The target is general secretion pathway protein GspH from Leptolyngbya sp. 'hensonii'.

Target sequence: MVSALSAFTPIAFACMPPMPQGQSVVGAMNRAQQAFYLEKNTFASSINELGMRPSGDSAFTYSIQKANKVVYNVGTARNPNQVSYIGAVFEVAATDLDKKAVKGETKTLAILCRGNSPGAIRSLPSYKDGSAVCGVGTQQVYRNR

Starting minibinder sequence: VRKLRFFDHSKAEVIESVADLYNYYLENGDARPLETYLRRLRRNYGEKGYLEILRDVYEDYFA

All structures and binding outcomes described here are computed predictions, not measurements.

The first variant, Arg40Val in the binder's second helix, is favored by the calculation. Arginine lies against target Leu38 and Glu39 and hydrogen bonds to the Leu38 backbone. Valine gives up that bond but keeps the packing, while binder Arg39 gains a salt bridge to target Glu39. A compact nonpolar group appears sufficient here, with a neighbor supplying the charge. This variant becomes the parent sequence, the best design so far and the basis for further mutation.

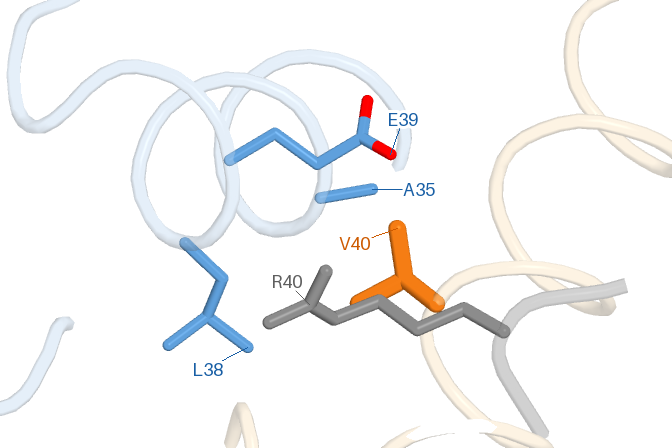
Arg40Val beside target Ala35, Leu38 and Glu39, with the old side chain in gray, the new one in orange and target residues in blue. The close-ups each come from a single predicted structure, whose polar contacts are dashed; some don't hold up in repeat predictions, and the text doesn't count them.

Asp30Val with Phe62Gln is strongly disfavored. Asp30, in the loop between the binder's first two helices, hydrogen bonds to the backbone of target Arg53, whereas valine can only rest against that residue. In the third helix, Gln62 loses the phenylalanine's contact with target Phe8. The binder shifts, and its Tyr24 and Asn28 leave target Pro54. Either mutation could be responsible.

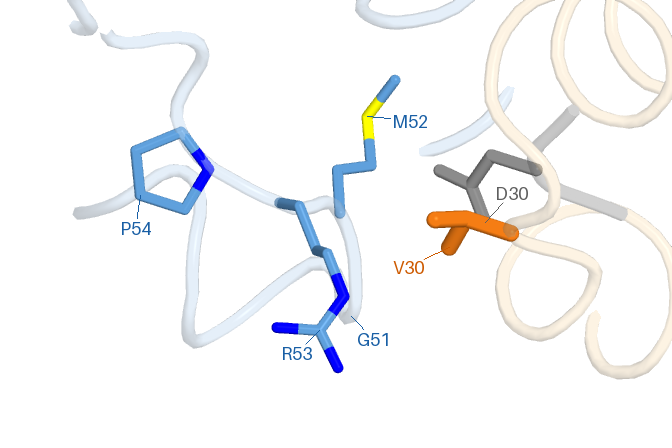
Asp30Val with target Gly51, Met52, Arg53 and Pro54.

Combining Asp8Pro, Pro33Glu and Leu34Phe is predicted to destabilize the complex severely. No reliable binding arrangement emerges, so the new contacts cannot be interpreted. Of the original residues, only Pro33 touches the target consistently in the parent sequence, at Met52. A charge beside that methionine, a constrained loop or a bulkier second helix might each contribute.

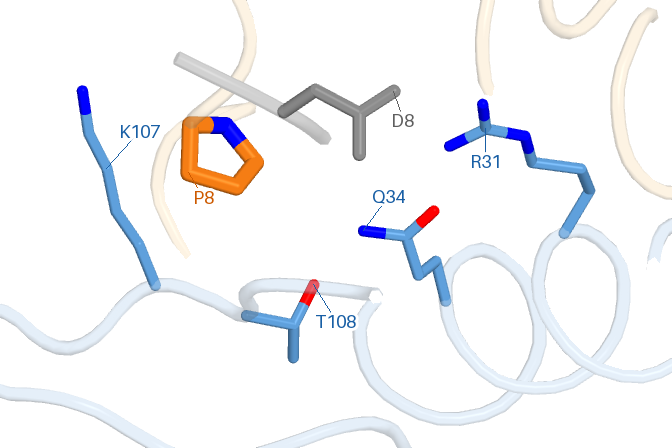
Asp8Pro, superimposed on the parent's pose, near target Arg31, Gln34, Lys107 and Thr108.

The calculation favors Glu27Met together with Arg32Gln. Late in the first helix, Met27 replaces a hydrogen bond to target Ser24 with packing against both Ser24 and Met19. In the second helix, Gln32 lies against target Gly51, giving up the arginine's bond to that backbone and its contact with target Arg53. Added nonpolar contact and relief of repulsion between the arginines are both plausible causes. Both mutations enter the parent sequence.

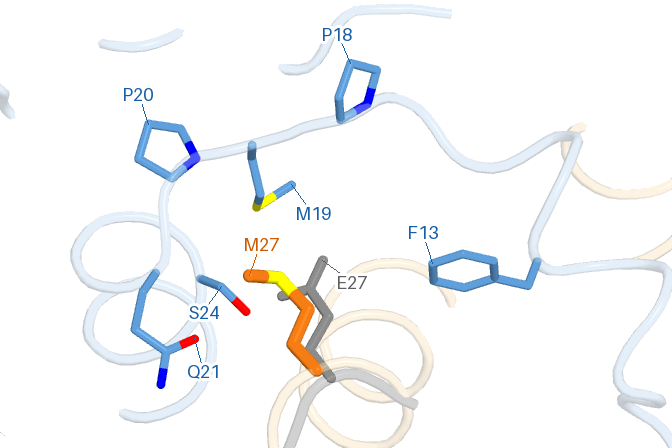
Glu27Met among target Phe13, Met19, Pro20, Gln21 and Ser24.

For Tyr24Leu with Arg43Lys, the prediction is a large destabilization. Tyr24 extends from the first helix across target Val25, Ala28, Met52 and Pro54. Leucine falls short of Pro54, and the nearby hydrogen bond from binder Asn28 to target Gln21 disappears. Since Arg43 only grazes target Glu39 and lysine makes no lasting contact, loss of the broad aromatic ring is the likelier cause.

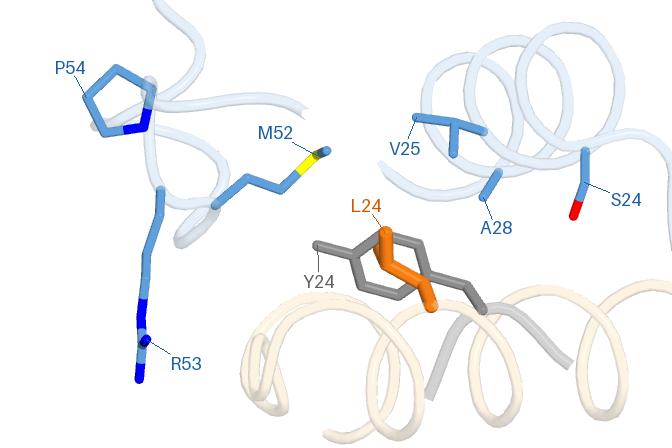
Tyr24Leu against target Val25, Ala28, Met52 and Pro54.

Val1Met and His9Lys, both in the binder's N-terminal loop, leave predicted stability essentially unchanged. Neither residue at position 1 engages the target, and Lys9 drops the histidine's contact with target Gln34. Binder Tyr25 also loses touch with target Leu5. These contacts appear dispensable, and the parent sequence is retained.

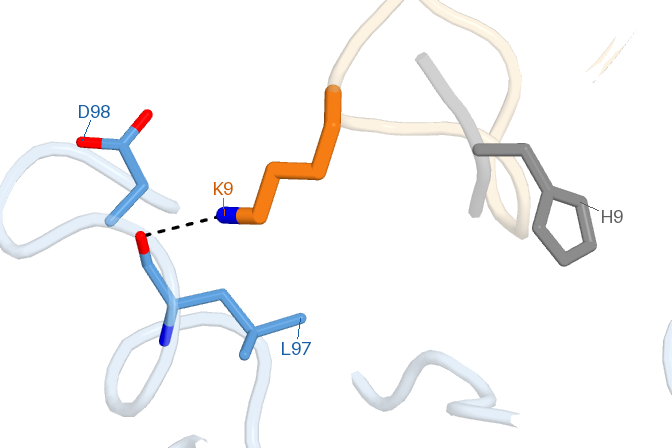
His9Lys near target Leu97 and Asp98, with the old binder superimposed on the new pose.

The triple mutation Tyr24Ile, Leu26Ile and Gln32Asp is heavily disfavored. Ile24 keeps target Val25 and Ala28 but reaches neither Met52 nor Pro54. Ile26 loses the leucine's packing on target Phe13, while Asp32 stays against target Gly51. The binder moves, and its Asn28 again separates from target Gln21. The result supports a need for tyrosine's reach, although β-branched isoleucines may also weaken the helix.

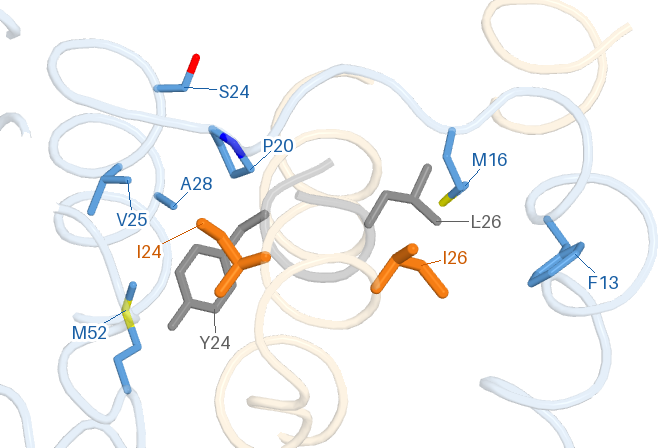
Tyr24Ile and Leu26Ile with target Phe13, Met16, Val25, Ala28 and Met52.

Lys3Met paired with Asp30Leu is predicted to destabilize the complex. Position 3 has no persistent target contact before or after. Leu30 packs against target Met52 and Arg53 but cannot make the aspartate's hydrogen bond to the Arg53 backbone, and binder Tyr24 slips off target Pro54. Extra nonpolar contact seems a poor substitute for that polar interaction.

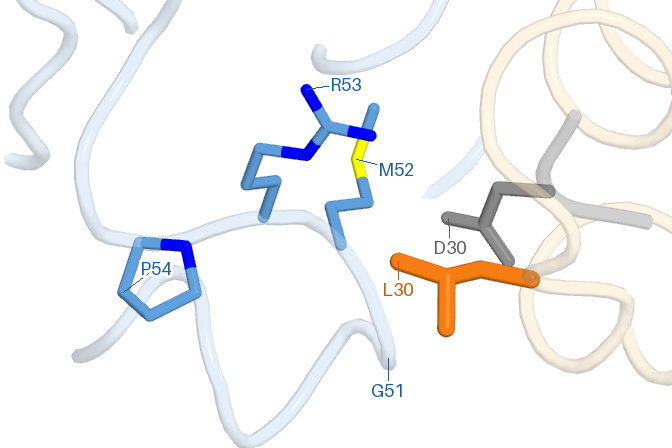
Asp30Leu beside target Met52, Arg53 and Pro54.

Asp8Glu alone is neutral in the calculation. Both acids lie against target Lys107, and Glu8 adds a backbone hydrogen bond to it, while binder Tyr22 gains contact with target Met16. This loop position apparently accepts either length, and the mutation is not kept.

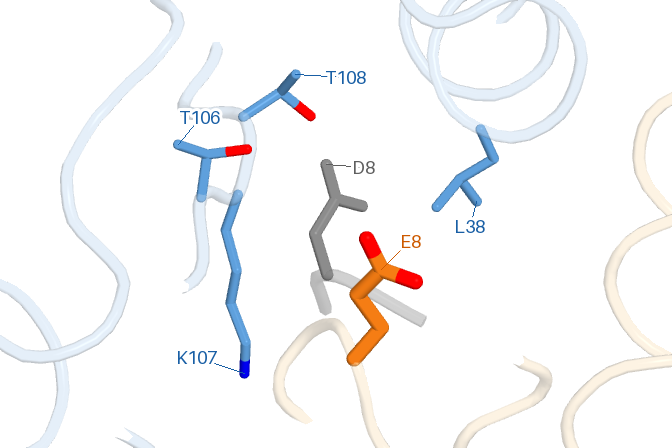
Asp8Glu near target Thr106, Lys107 and Thr108.

Together, Leu26Met, Met27Ala, Glu35Asp and Leu38Pro are predicted to weaken the complex greatly. Met26 loses target Phe13, and Ala27 scarcely reaches target Met19 and Ser24. In the second helix, faint contacts from positions 35 and 38 to target Leu5 and Ala4 vanish, as does the packing of binder Tyr22 on target Phe8. Reduced nonpolar coverage may explain the outcome, but proline could also disrupt the helix.

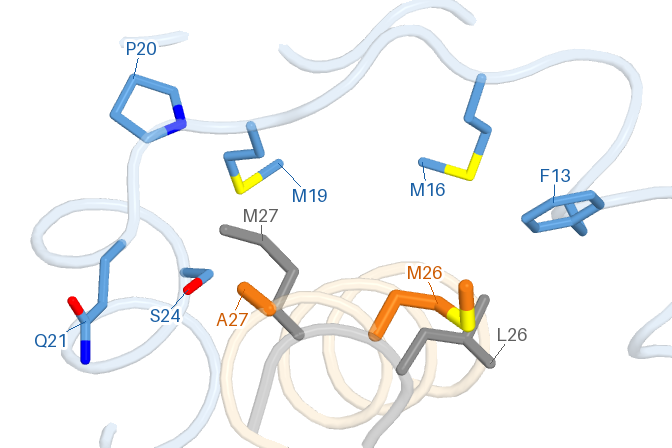
Met27Ala and Leu26Met with target Phe13, Met16, Met19 and Ser24.

Tyr61Ala, in the third helix, makes little difference to predicted binding. Tyrosine lies against target Arg143 and Arg145, whereas alanine contacts target Phe13. Because the whole ring can be removed without evident cost, its packing on the arginines probably contributes little. The parent sequence keeps Tyr61.

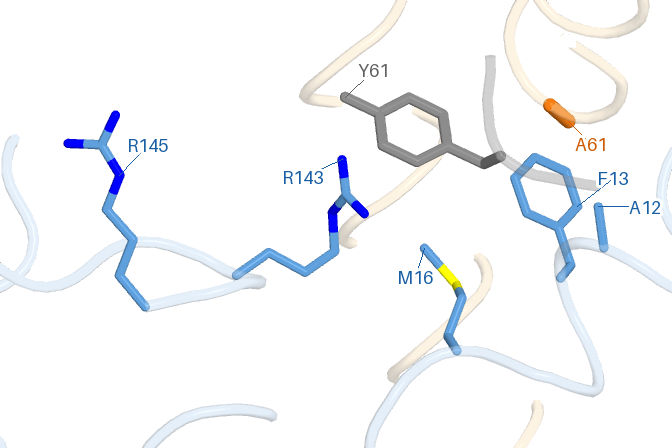
Tyr61Ala near target Phe13, Met16, Arg143 and Arg145.

The single mutation Asp30Glu is disfavored by the calculation. Glutamate preserves the charge and still touches target Arg53, but the hydrogen bond to its backbone is lost, along with one from binder Asn28 to target Ser55. Valine and leucine also lack the bond at position 30. Charge alone is therefore insufficient, and the short reach of aspartate probably places its carboxylate where the backbone can use it.

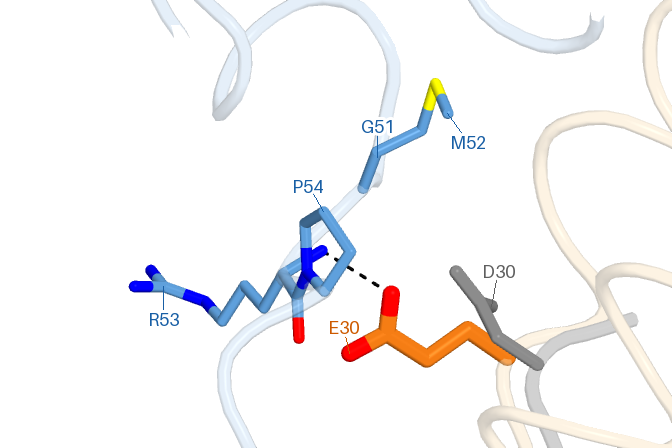
Asp30Glu beside target Gly51, Met52, Arg53 and Pro54.

Introducing Glu13Leu, Ala31Ser and Leu34Lys lowers the predicted stability of the complex. Leu13, in the first helix, cannot maintain the salt bridge to target Arg31. In the second helix, polar Ser31 and charged Lys34 both abandon target Leu5. The binder shifts and its Asp20 also loses the bridge to target Arg31. Each mutation mismatches its former partner chemically, so no single cause can be assigned.

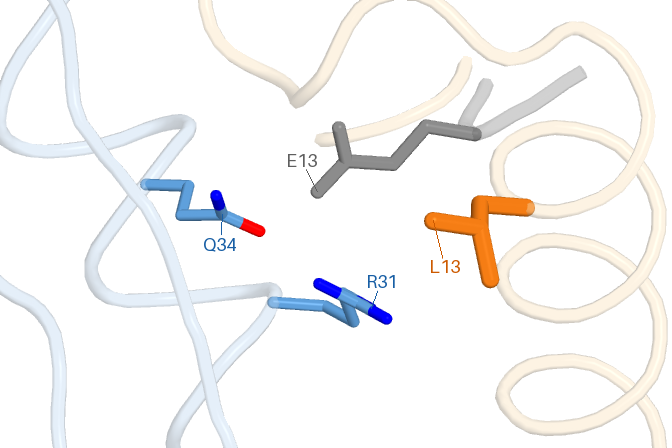
Glu13Leu near target Arg31 and Gln34.

With Tyr61Phe, the calculation shows no appreciable change. Without its hydroxyl, the ring packs on target Met16 instead of Arg143 and Arg145, and binder Phe62 loses target Phe8. As with alanine, one set of contacts seems to substitute for another, and the parent sequence stands.

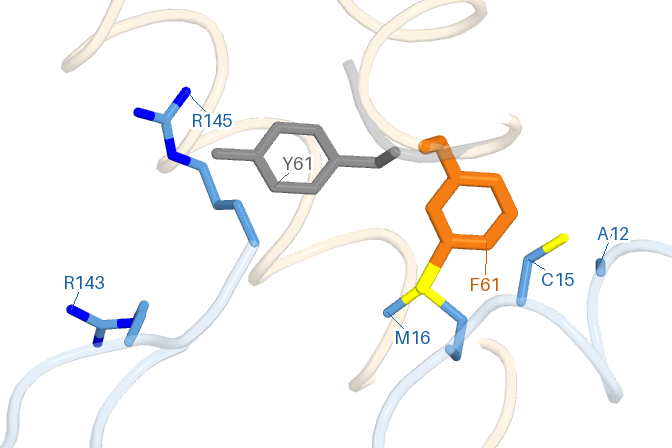
Tyr61Phe among target Ala12, Met16, Arg143 and Arg145.

Ser17Ala, Tyr22Met and Asn44His are jointly predicted to stabilize the complex. Ala17 stays against target Arg31 without the serine's hydrogen bond. Met22 gives up the tyrosine's contacts with target Phe8 and Thr9 and makes no consistent new ones. His44, in the second helix, reaches target Leu38, which asparagine does not, and binder Glu13 and Glu16 gain hydrogen bonds to target Gln34 and Arg143, respectively. The new packing or alanine's helix preference may help, but the contacts do not fully explain the gain. All three mutations are carried forward.

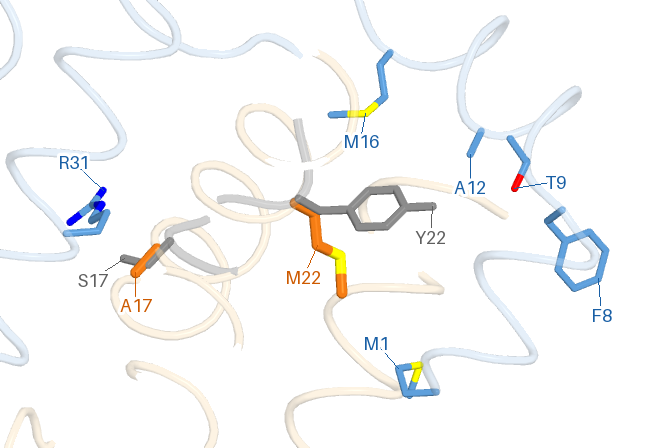
Tyr22Met and Ser17Ala with target Phe8, Thr9, Met16 and Arg31.

The calculation strongly disfavors the combination of Leu4Gly, Pro33Tyr and Tyr61Glu. Position 4 only brushes the target in either form. Tyr33 trades the proline's contact with target Met52 for Ala32, Ala35 and Leu50, and Glu61 forms a salt bridge with target Arg143. However, binder Glu13 loses target Arg31 and Gln34. The bulky tyrosine may disturb the fit, or glycine may loosen the loop, so new contacts need not mean better predicted binding.

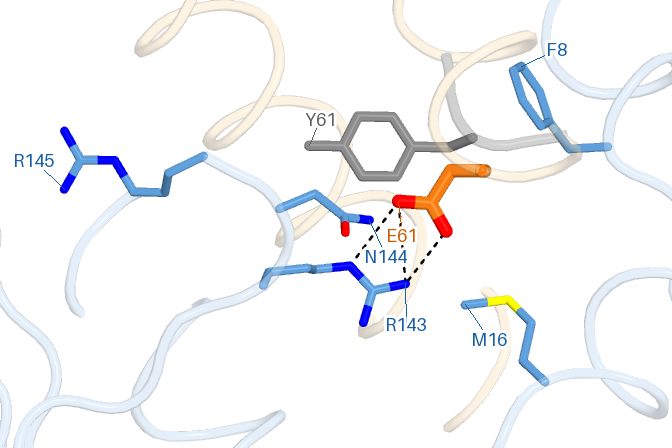
Tyr61Glu near target Met16, Arg143 and Arg145.

A variant bearing Ala17Gln, Asp20Glu and Gln32His is predicted to be less stable in complex than its parent. Gln17 still touches target Arg31, and His32 remains on target Gly51 while bonding to the backbone of target Leu50. Asp20 bridges target Arg31 and Arg143, but Glu20 keeps only Arg31 and turns to target Tyr142. The binder is displaced, suggesting that the longer side chains at 17 and 20 may crowd this face of the first helix.

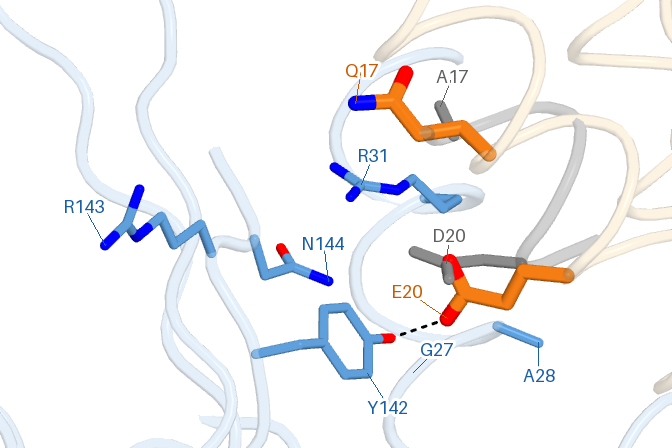
Asp20Glu and Ala17Gln with target Arg31, Tyr142 and Arg143.

Tyr25Asp, Tyr37Phe and Tyr61Leu have no clear net effect on predicted stability. Asp25 loses target Leu5, and binder Phe37, like the tyrosine, only skims target Arg31 and Ala35. Leu61 retains little contact with target Arg143, which forms a salt bridge with binder Asp60 instead of Asp20. These tyrosines appear more replaceable than Tyr24, although opposing effects could cancel. None of the mutations is adopted.

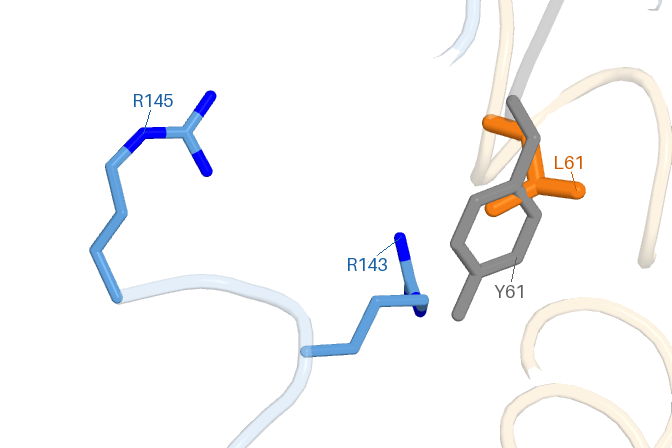
Tyr61Leu beside target Arg143 and Arg145.

The set His9Lys, Tyr37Phe, Tyr58Glu and Tyr61Phe is favored by the calculation. Lys9 loses a marginal contact with target Lys107, and Phe37 settles against target Arg31. In the third helix, Glu58 preserves packing on target Phe8, adds Ala12, and hydrogen bonds to the side chain and backbone of target Thr9, while Phe61 covers target Ala12 and Met16. The binder's N-terminal segment also forms backbone hydrogen bonds with target Thr106. The other mutations have each appeared in neutral variants, making Glu58 a plausible contributor, though it is never tested alone. All four are retained.

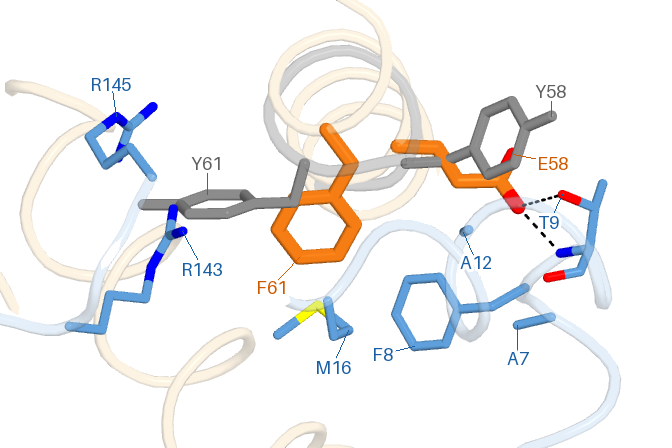
Tyr61Phe and Tyr58Glu with target Phe8, Thr9, Ala12, Met16 and Arg143.

This variant is the best design overall, with a confidently modelled interface and far better predicted binding than the starting sequence. It carries His9Lys, Ser17Ala, Tyr22Met, Glu27Met, Arg32Gln, Tyr37Phe, Arg40Val, Asn44His, Tyr58Glu and Tyr61Phe.

Final sequence: VRKLRFFDKSKAEVIEAVADLMNYYLMNGDAQPLETFLRVLRRHYGEKGYLEILRDVEEDFFA

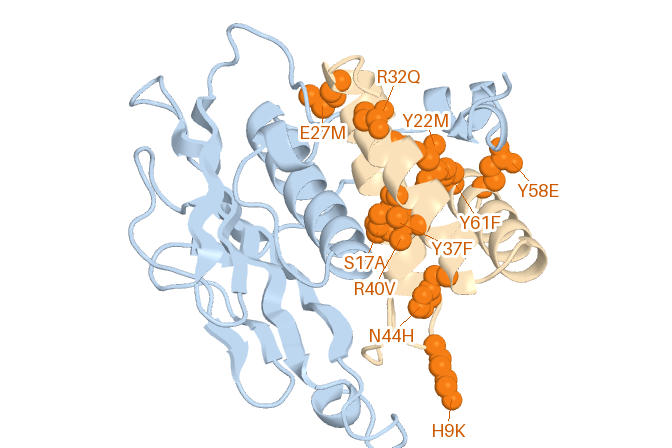
The final complex, with the target in pale blue, the binder in pale orange and side chains that differ from the start as orange spheres.

The predictions favor a binder that holds the target's Met52 to Ser55 loop with precisely sized residues: a broad tyrosine at binder position 24, a short aspartate at 30 and a hydrogen-bonding asparagine at 28. Aspartate at 30 has the most direct support, since even glutamate is disfavored there.

Evidence for the remaining positions comes mostly from combined mutations. The favored designs cover target Phe8, Ala12, Phe13, Met16 and Met19 with nonpolar residues, including binder Met22, Leu26 and Met27, and place binder Ala31 and Leu34 against target Leu5. Binder Glu58 supplies hydrogen bonds to target Thr9 at the edge of this patch. Small Ala17 and acidic Asp20 face target Arg31, while binder Val40 and His44 cover target Leu38. Binder positions 1, 9 and 61 appear tolerant of substitution.

The predictions argue against smaller aliphatic residues at binder position 24, longer or nonpolar residues at 30, and combinations that strip nonpolar packing, replace Pro33, put proline within the second helix or lengthen the side chains facing target Arg31.